Reshaping a nanobody against an Akkermansia flavodoxin-like protein

The surface covered by the binder consisted of an exposed strand, its neighbouring loops and an adjacent helix, with hydrophobic side chains bordered by acidic ones. It belonged to a flavodoxin-like domain-containing protein from Akkermansia, and the binder was a nanobody.

Target sequence: MEITIIYGTETGNSESLAQDARAKLTKLGHQAKVVDMEGMTVEQLKNAGTLLVITSTWGDGEPPTNAEALHQELKDSSEDLSEVSYAVFALGDEFYENFCQAGKDFDSFLECLKAQRLLPVVLSNGDHDDTFPEWVDAIAEKLS

Starting nanobody: EVQLVESGGGLVQAGGSLRLSCVASGIIDELKYQAWYRQPPGNERDWVATIDRSGTYYADSVKGRFTVSRDNAKNTLYLQMNSLEPEDTATYYCWDLSQIIWGQGTLVTVSS

Computed backbone of the complex, before any changes:
């Protein structure tokens, strides 16, 4: 199955998780690639196949710097993403307000553009060591 | 193989409390990601609270009022809801990430 994994990060955590997901899904026989959100447009998402979104939240609920353009474009878009299946993994810290807001935004924007949700958004609070592999396993099960 | 069944919903006045239960029909790994969601009438299903290996965490709108917990001997996930407001009116669903399953839902109606 063709899988596009996009990440939004300030500190590299989301990118590292994206690479882990790619490795596991490739080992299971999928064609997975990791793409930095900074270069991604909504038009390109139309051909993503299965889209996995891994992102943190910064500031007062804002997306990371590399995710800002795509976040804004998705919010303003009227594109039809009904051919795209997706799932979102959000990295957050409950100490700050607007917990996991960037991830929740991506989940909502994609649904509004008619993308097909594979799993409800998965939220993590600081420690994602156990939940992230669980999420990748759930994705693999949905695609099998 | 595993089914989730919610119960405990009902009609309650604003300021009241309810305790929701979600009983699993099979063995659920007690350290895995389980969550409560709710769907207000005419709206999308929204995240409410999660319990996982690292602990519990909550949507901003329910923090301080709701508590999620588990009783592994009974294969049951709980949501204690205090200081209920009319905006809490919704069908409440439990969800298990590992099994990729939803419960059937239990309706909570909070009257003013």
């Amino acid at each position: 199955m063709e899988i596009t994994i996009i990440y939004g990060t300030e500190t590299g955590n989301s990118e590292s998780l994206a690479q882990d997901a790619r490795a596991k899904l490739t080992k299971l026989g999928h064609q997975a690639k990791v793409v930095d959100m900074e270069g991604m447009t909504v038009e390109q998402l139309k051909n993503a196949g299965t889209l996995l979104v891994i992102t943190s939240t910064w500031g007062d609920g804002e997306p990371p710097t590399n995710a800002e353009a795509l976040h804004q474009e998705l919010k303003d878009s009227s594109e039809d993403l009904s051919e795209v299946s997706y799932a979102v993994f959000a990295l957050g810290d409950e100490f700050y307000e607007n917990f996991c807001q960037a991830g929740k935004d991506f989940d909502s924007f994609l649904e509004c553009l008619k993308a097909q949700r594979l799993l409800p958004v998965v939220l993590s609070n600081g420690d994602h060591d156990d939940t992230f592999p669980e999420w990748v396993d759930a994705i693999a099960e949905k695609l099998s | 193989e595993v089914q989730l069944v919610e119960s405990g919903g009902g009609l309650v006045q604003a300021g009241g409390s309810l305790r929701l239960s979600c009983v699993a029909s099979g063995i659920i790994d007690e350290l895995k990601y389980q969550a409560w969601y709710r769907q207000p009438p005419g709206n999308e299903r929204d995240w409410v609270a999660t319990i996982d290996r690292s602990g519990t965490y909550y949507a901003d709108s329910v923090k301080g009022r709701f508590t999620v917990s588990r009783d592994n001997a009974k294969n049951t996930l709980y949501l204690q809801m205090n200081s209920l407001e009319p905006e809490d009116t919704a069908t409440y669903y439990c969800w298990d990430l590992s099994q990729i399953i939803w419960g059937q839902g239990t309706l909570v109606t909070v009257s003013s």

All structures and outcomes here were computed, and none was checked by experiment. Numbering runs sequentially along each chain, without an antibody scheme.

At the start, binder Y33, Y37 and Y57 hydrogen-bonded to the backbone of the target's strand, while CDR3 lay against the helix carrying target E134. Each round made swaps in the best design so far, the incumbent, and was compared with it.

In round 1, Y33F/S54N/L97R was predicted to compromise affinity severely. In the binder's CDR1, Y33 had bonded to the backbone of target L123, while L97 in CDR3 had rested on target V122, E134 and W135. S54 in CDR2 only grazed the target. Losing a hydroxyl and burying a charge were both plausible costs, but no reliable pose emerged to separate them.

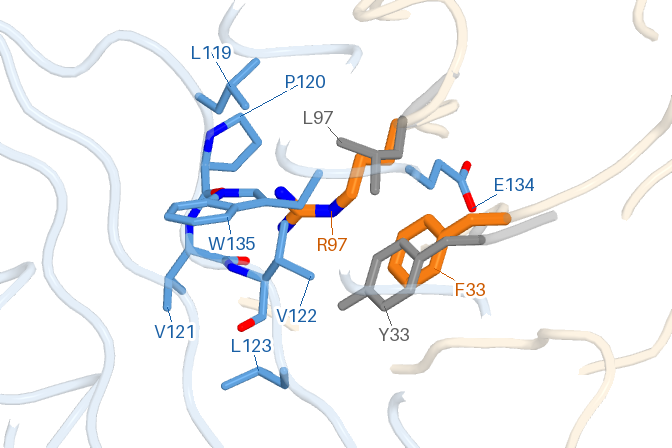
L97R and Y33F overlaid on the earlier pose near target V122, L123 and W135, with old side chains gray, new ones orange and target residues blue. Throughout, dashed lines are the polar contacts of just the one model drawn; a bond that most other predictions lack is treated as absent in the text.

Round 2 tried R53L/Y57R in CDR2, and predicted binding went sharply downward. Leucine still touched target D130 but could not keep the salt bridge. R57 retained the bond to the target's L123 backbone yet gave up packing against L123 and S124. Hydrogen bonds from binder Y33, D52 and Y58 also vanished, so the damage seemed distributed.

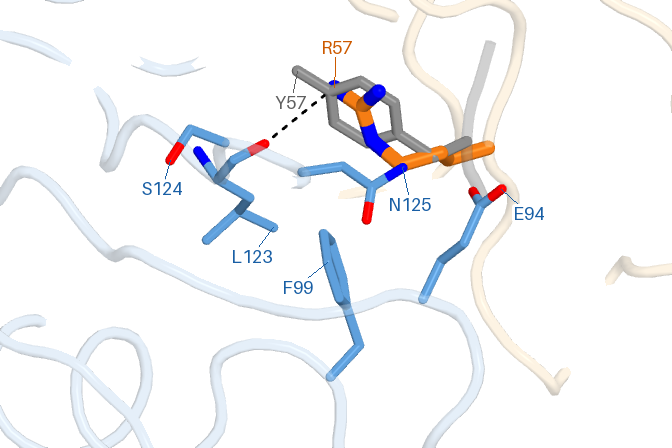
Y57R beside target E94, F99 and N125.

In round 3, Y33D/R53L/L97V greatly weakened modelled binding. The variant could not be placed with confidence. It removed the ring lying on target V122 and T131, the charge paired with D130 and part of the side chain reaching W135, any of which might have mattered.

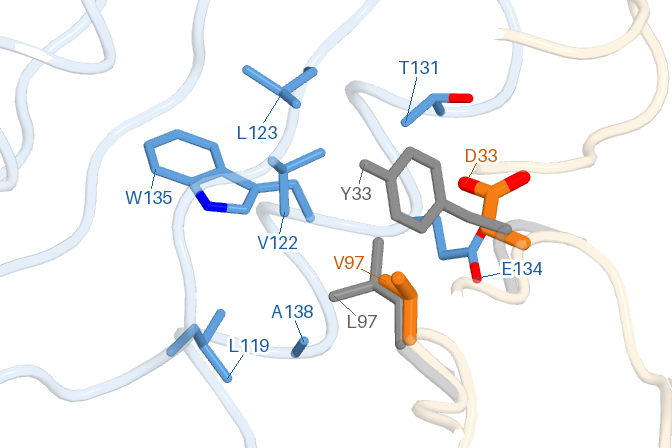
Y33D and L97V superimposed on the earlier pose near target V122, T131 and W135.

Round 4's mutation, R53N, was predicted to boost affinity. Asparagine exchanged the salt bridge with target D130 for a hydrogen bond. In this setting a short, neutral polar group apparently served the acid well, though the contacts did not show why it beat arginine. This design became the incumbent.

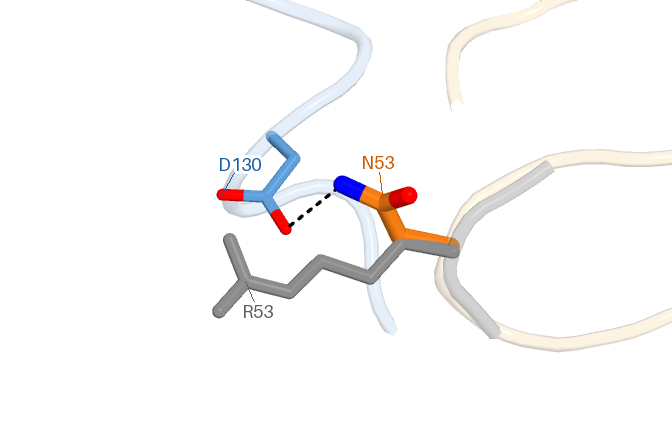
R53N next to target D130.

For K32G in round 5, predicted binding moved neither clearly up nor down. The CDR1 lysine had leaned on target E134, which glycine hardly reached, and binder S98 and D60 each lost a hydrogen bond. These contacts seemed dispensable here, but the swap was not kept.

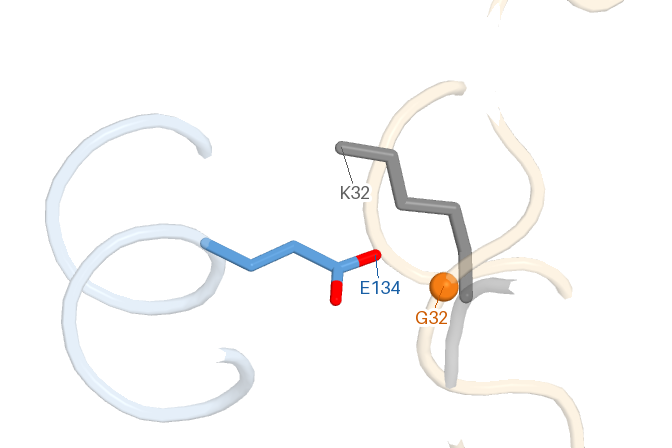
K32G next to target E134.

In round 6, Q34L/N53K/S54G weakened modelled binding. Binder position 34 had no stable contact either way. K53 formed a salt bridge with target D130, but G54 lost serine's contact with target D127, and binder W47, L97 and S98 each shed an interaction. The new charge pair, even with another between binder K63 and target E94, apparently could not compensate.

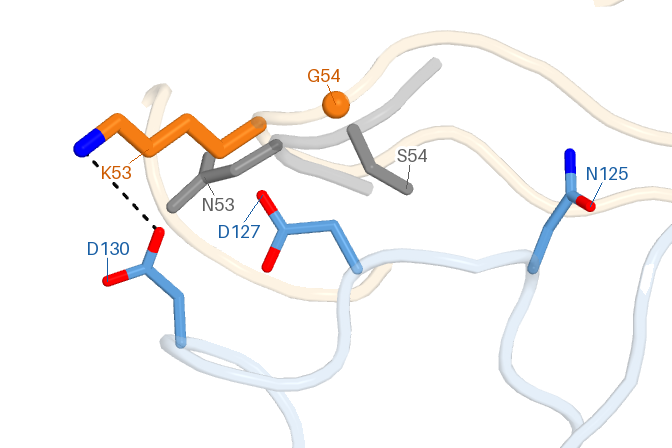
N53K and S54G near target N125, D127 and D130.

Round 7's mutation, L97R alone, was expected to cut affinity drastically. Leucine had sat among target V122, E134, W135 and A138, and with arginine no dependable pose was found. Despite the nearby glutamate, this largely hydrophobic spot probably could not house a long, charged side chain. This swap alone could have accounted for round 1.

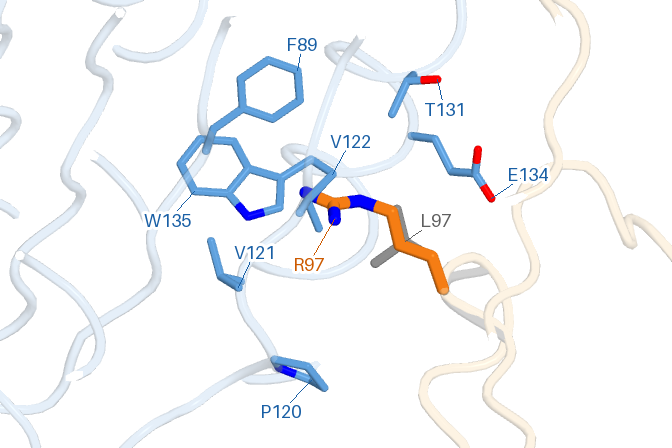
L97R overlaid on the earlier pose among target V122, E134 and W135.

Round 8 brought Y33W/L97A, and predicted binding fell steeply. Again the complex was too uncertain to interpret. Tryptophan may have crowded tyrosine's place on target V122 and T131, and alanine may have left a gap beside W135.

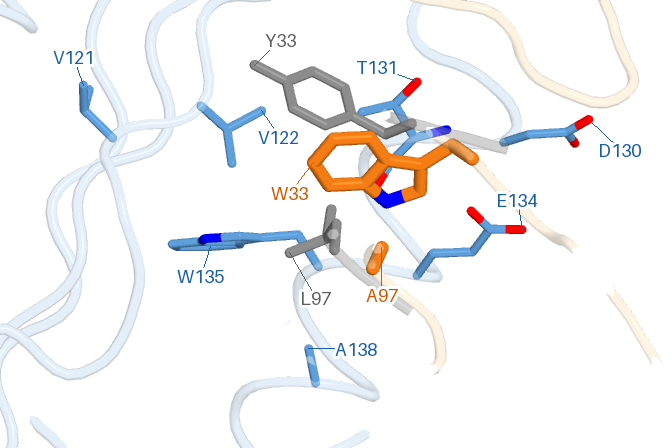
Y33W and L97A near target V122, T131 and W135.

In round 9, D52G/Y57V strengthened modelled binding. Glycine gave up the hydrogen bond to target T131, and valine kept contact with target E94, F99 and N125 while releasing L123 and S124. Binder Y37 lost its strand bond, but N53 and S54 gained hydrogen bonds to target D127, and S54 another to the N125 backbone. Smaller residues, and one less acid facing an acidic surface, may have let CDR2 settle against this loop. Both swaps were carried forward.

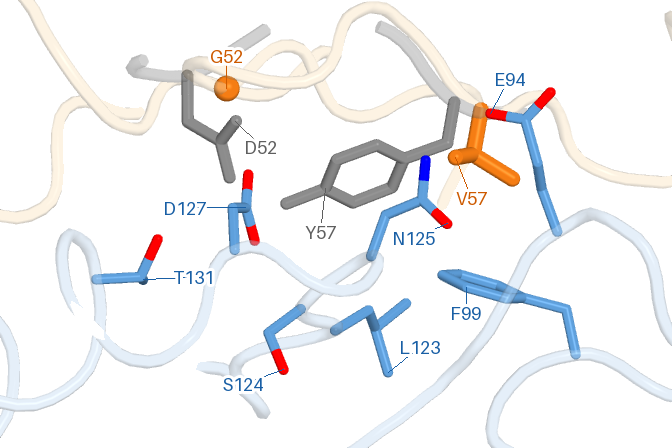
Y57V and D52G near target F99, N125, D127 and T131.

Round 10's pair, K32N/V57W, was predicted to compromise affinity heavily. N32 bonded to target D130 and E134, and W57 spread over more surface and bonded to the L123 backbone. However, binder N53 and S54 lost bonds to the target loop, and binder E30 came near target E134, a repulsive pairing. Local gains seemed to come at the expense of the overall fit.

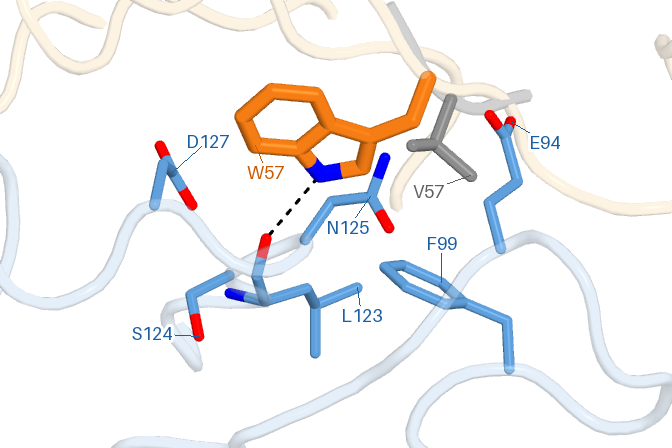
V57W beside target F99, L123 and D127.

With V57W/S98A in round 11, the predicted direction was downward. Alanine in CDR3 lost serine's side-chain bond to target E134 but kept the backbone bond. Tryptophan made the same contacts as before, and binder N53 and S54 lost bonds to target D127. The recurrence cast suspicion on bulk at position 57, without isolating it.

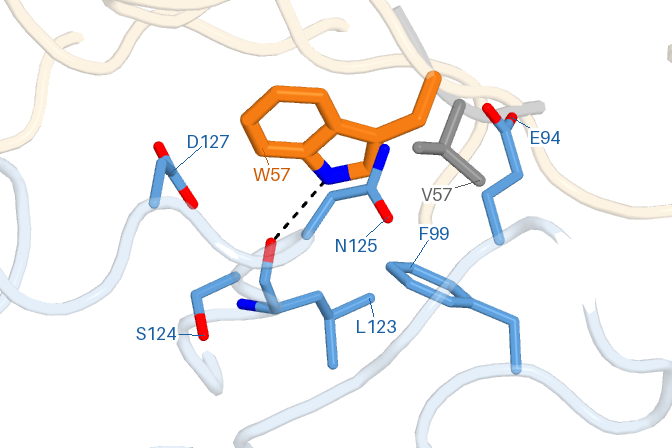
V57W among target E94, F99, N125 and D127.

In round 12, D29K/N53R/S98A strengthened modelled binding. CDR1 position 29, previously without a lasting contact, now formed a salt bridge with target E141. R53 kept the backbone bond to target D127 and lay against D130, which gained a salt bridge from binder K32. A98 still held target E134 through its backbone. Added positive charge plausibly suited this acidic rim, although no single swap could be credited. All three entered the incumbent.

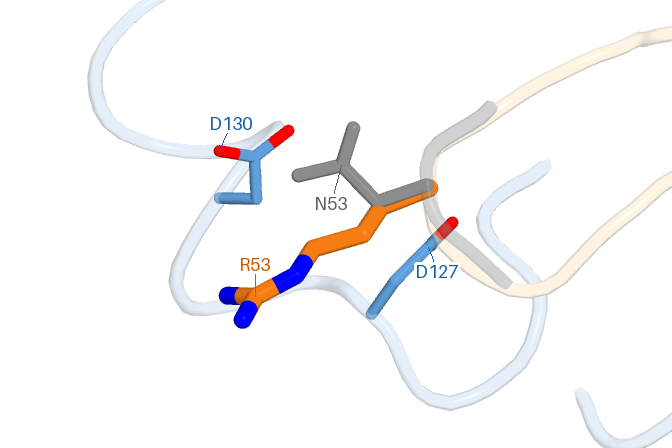
N53R beside target D127 and D130.

Round 13's combination, G52H/L97R, was predicted to erode affinity severely. No credible pose was obtained. Histidine added bulk where glycine had skimmed target D127, but its effect was unreadable because arginine again displaced the leucine on target V122 and W135.

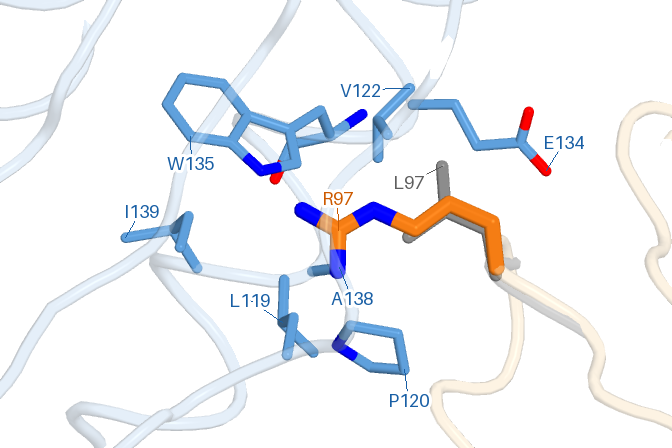
L97R superimposed on the earlier pose near target V122, E134 and W135.

Round 14 tested V57Y alone, and predicted binding dropped sharply. Tyrosine recovered its original contacts, including the bond to the target's L123 backbone, and binder Y37 regained its strand bond. Yet binder K32 lost its salt bridge with target D130, and R53 its backbone bond to D127. With glycine at 52, a large ring at 57 appeared to favor the strand at the cost of the loop, consistent with both tryptophan rounds.

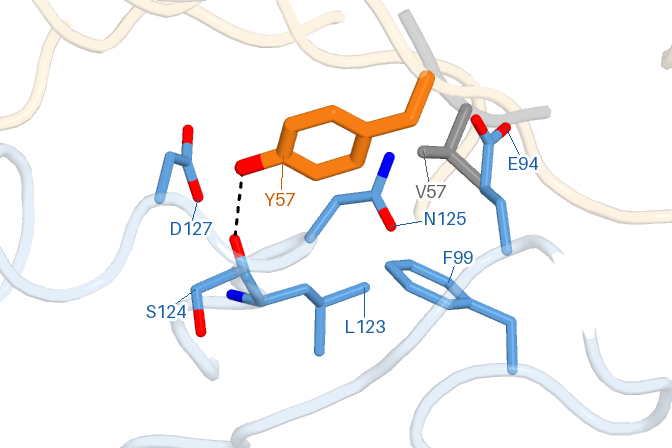
V57Y beside target F99, L123 and N125.

In round 15, E30D/Y33F greatly weakened modelled binding. Either acid at binder position 30 only brushed target E134. Phenylalanine stayed on target V122 and T131 but could not bond to the L123 backbone. Binder R53 took over the D130 salt bridge from K32 and lost its bond to D127. The missing hydroxyl was the likelier cause, though it was never tested alone.

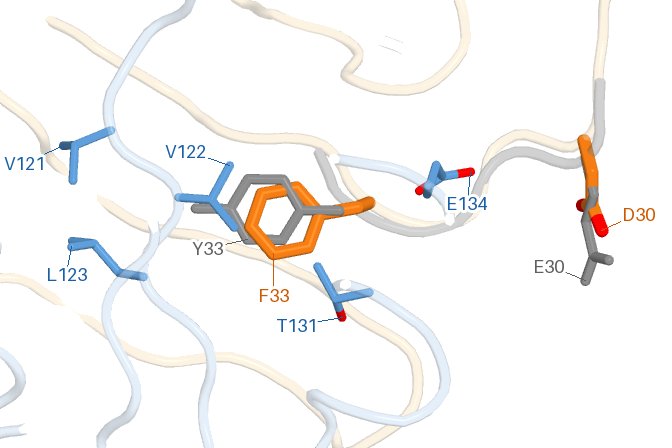
Y33F and E30D near target V122, L123 and E134.

The best design was therefore that of round 12, with a confidently modelled interface and far better predicted binding than the start. It carried D29K/D52G/Y57V/S98A, position 53 having returned to arginine.

Final nanobody: EVQLVESGGGLVQAGGSLRLSCVASGIIKELKYQAWYRQPPGNERDWVATIGRSGTVYADSVKGRFTVSRDNAKNTLYLQMNSLEPEDTATYYCWDLAQIIWGQGTLVTVSS

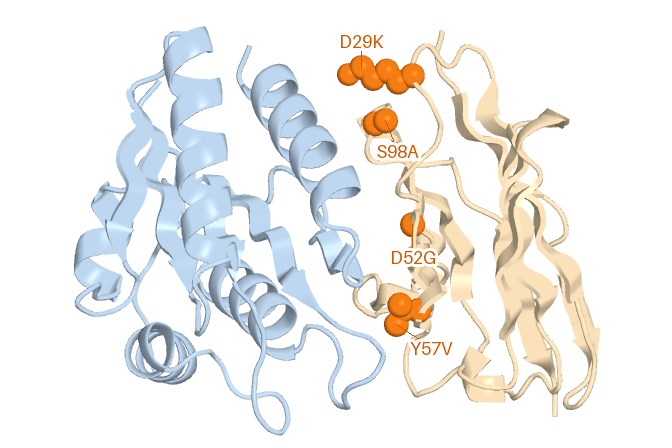
The whole final complex, with the target pale blue, the binder pale orange and side chains differing from the start as orange spheres.

For this target, the predictions favored a hydrophobic centre secured by polar edges. Binder L97 filled the patch at target V122 and W135, and Y33 supplied both a ring and a hydroxyl for the L123 backbone. Every variant altering either fared far worse, though only L97R was isolated. Binder Y37, W47, W95, I100 and W102 provided surrounding packing but went untested.

In CDR2, the predictions favored glycine at 52 together with valine at 57, leaving S54 and the backbone of 53 to bond with the target's N125 to D127 loop. Asparagine and arginine each served at 53, depending on context. Lysines at 29 and 32 paired with target E141 and D130, while alanine sufficed at 98. The changes to avoid were arginine at 97, a large aromatic at 57 once CDR2 had settled, and probably any loss of the Y33 hydroxyl.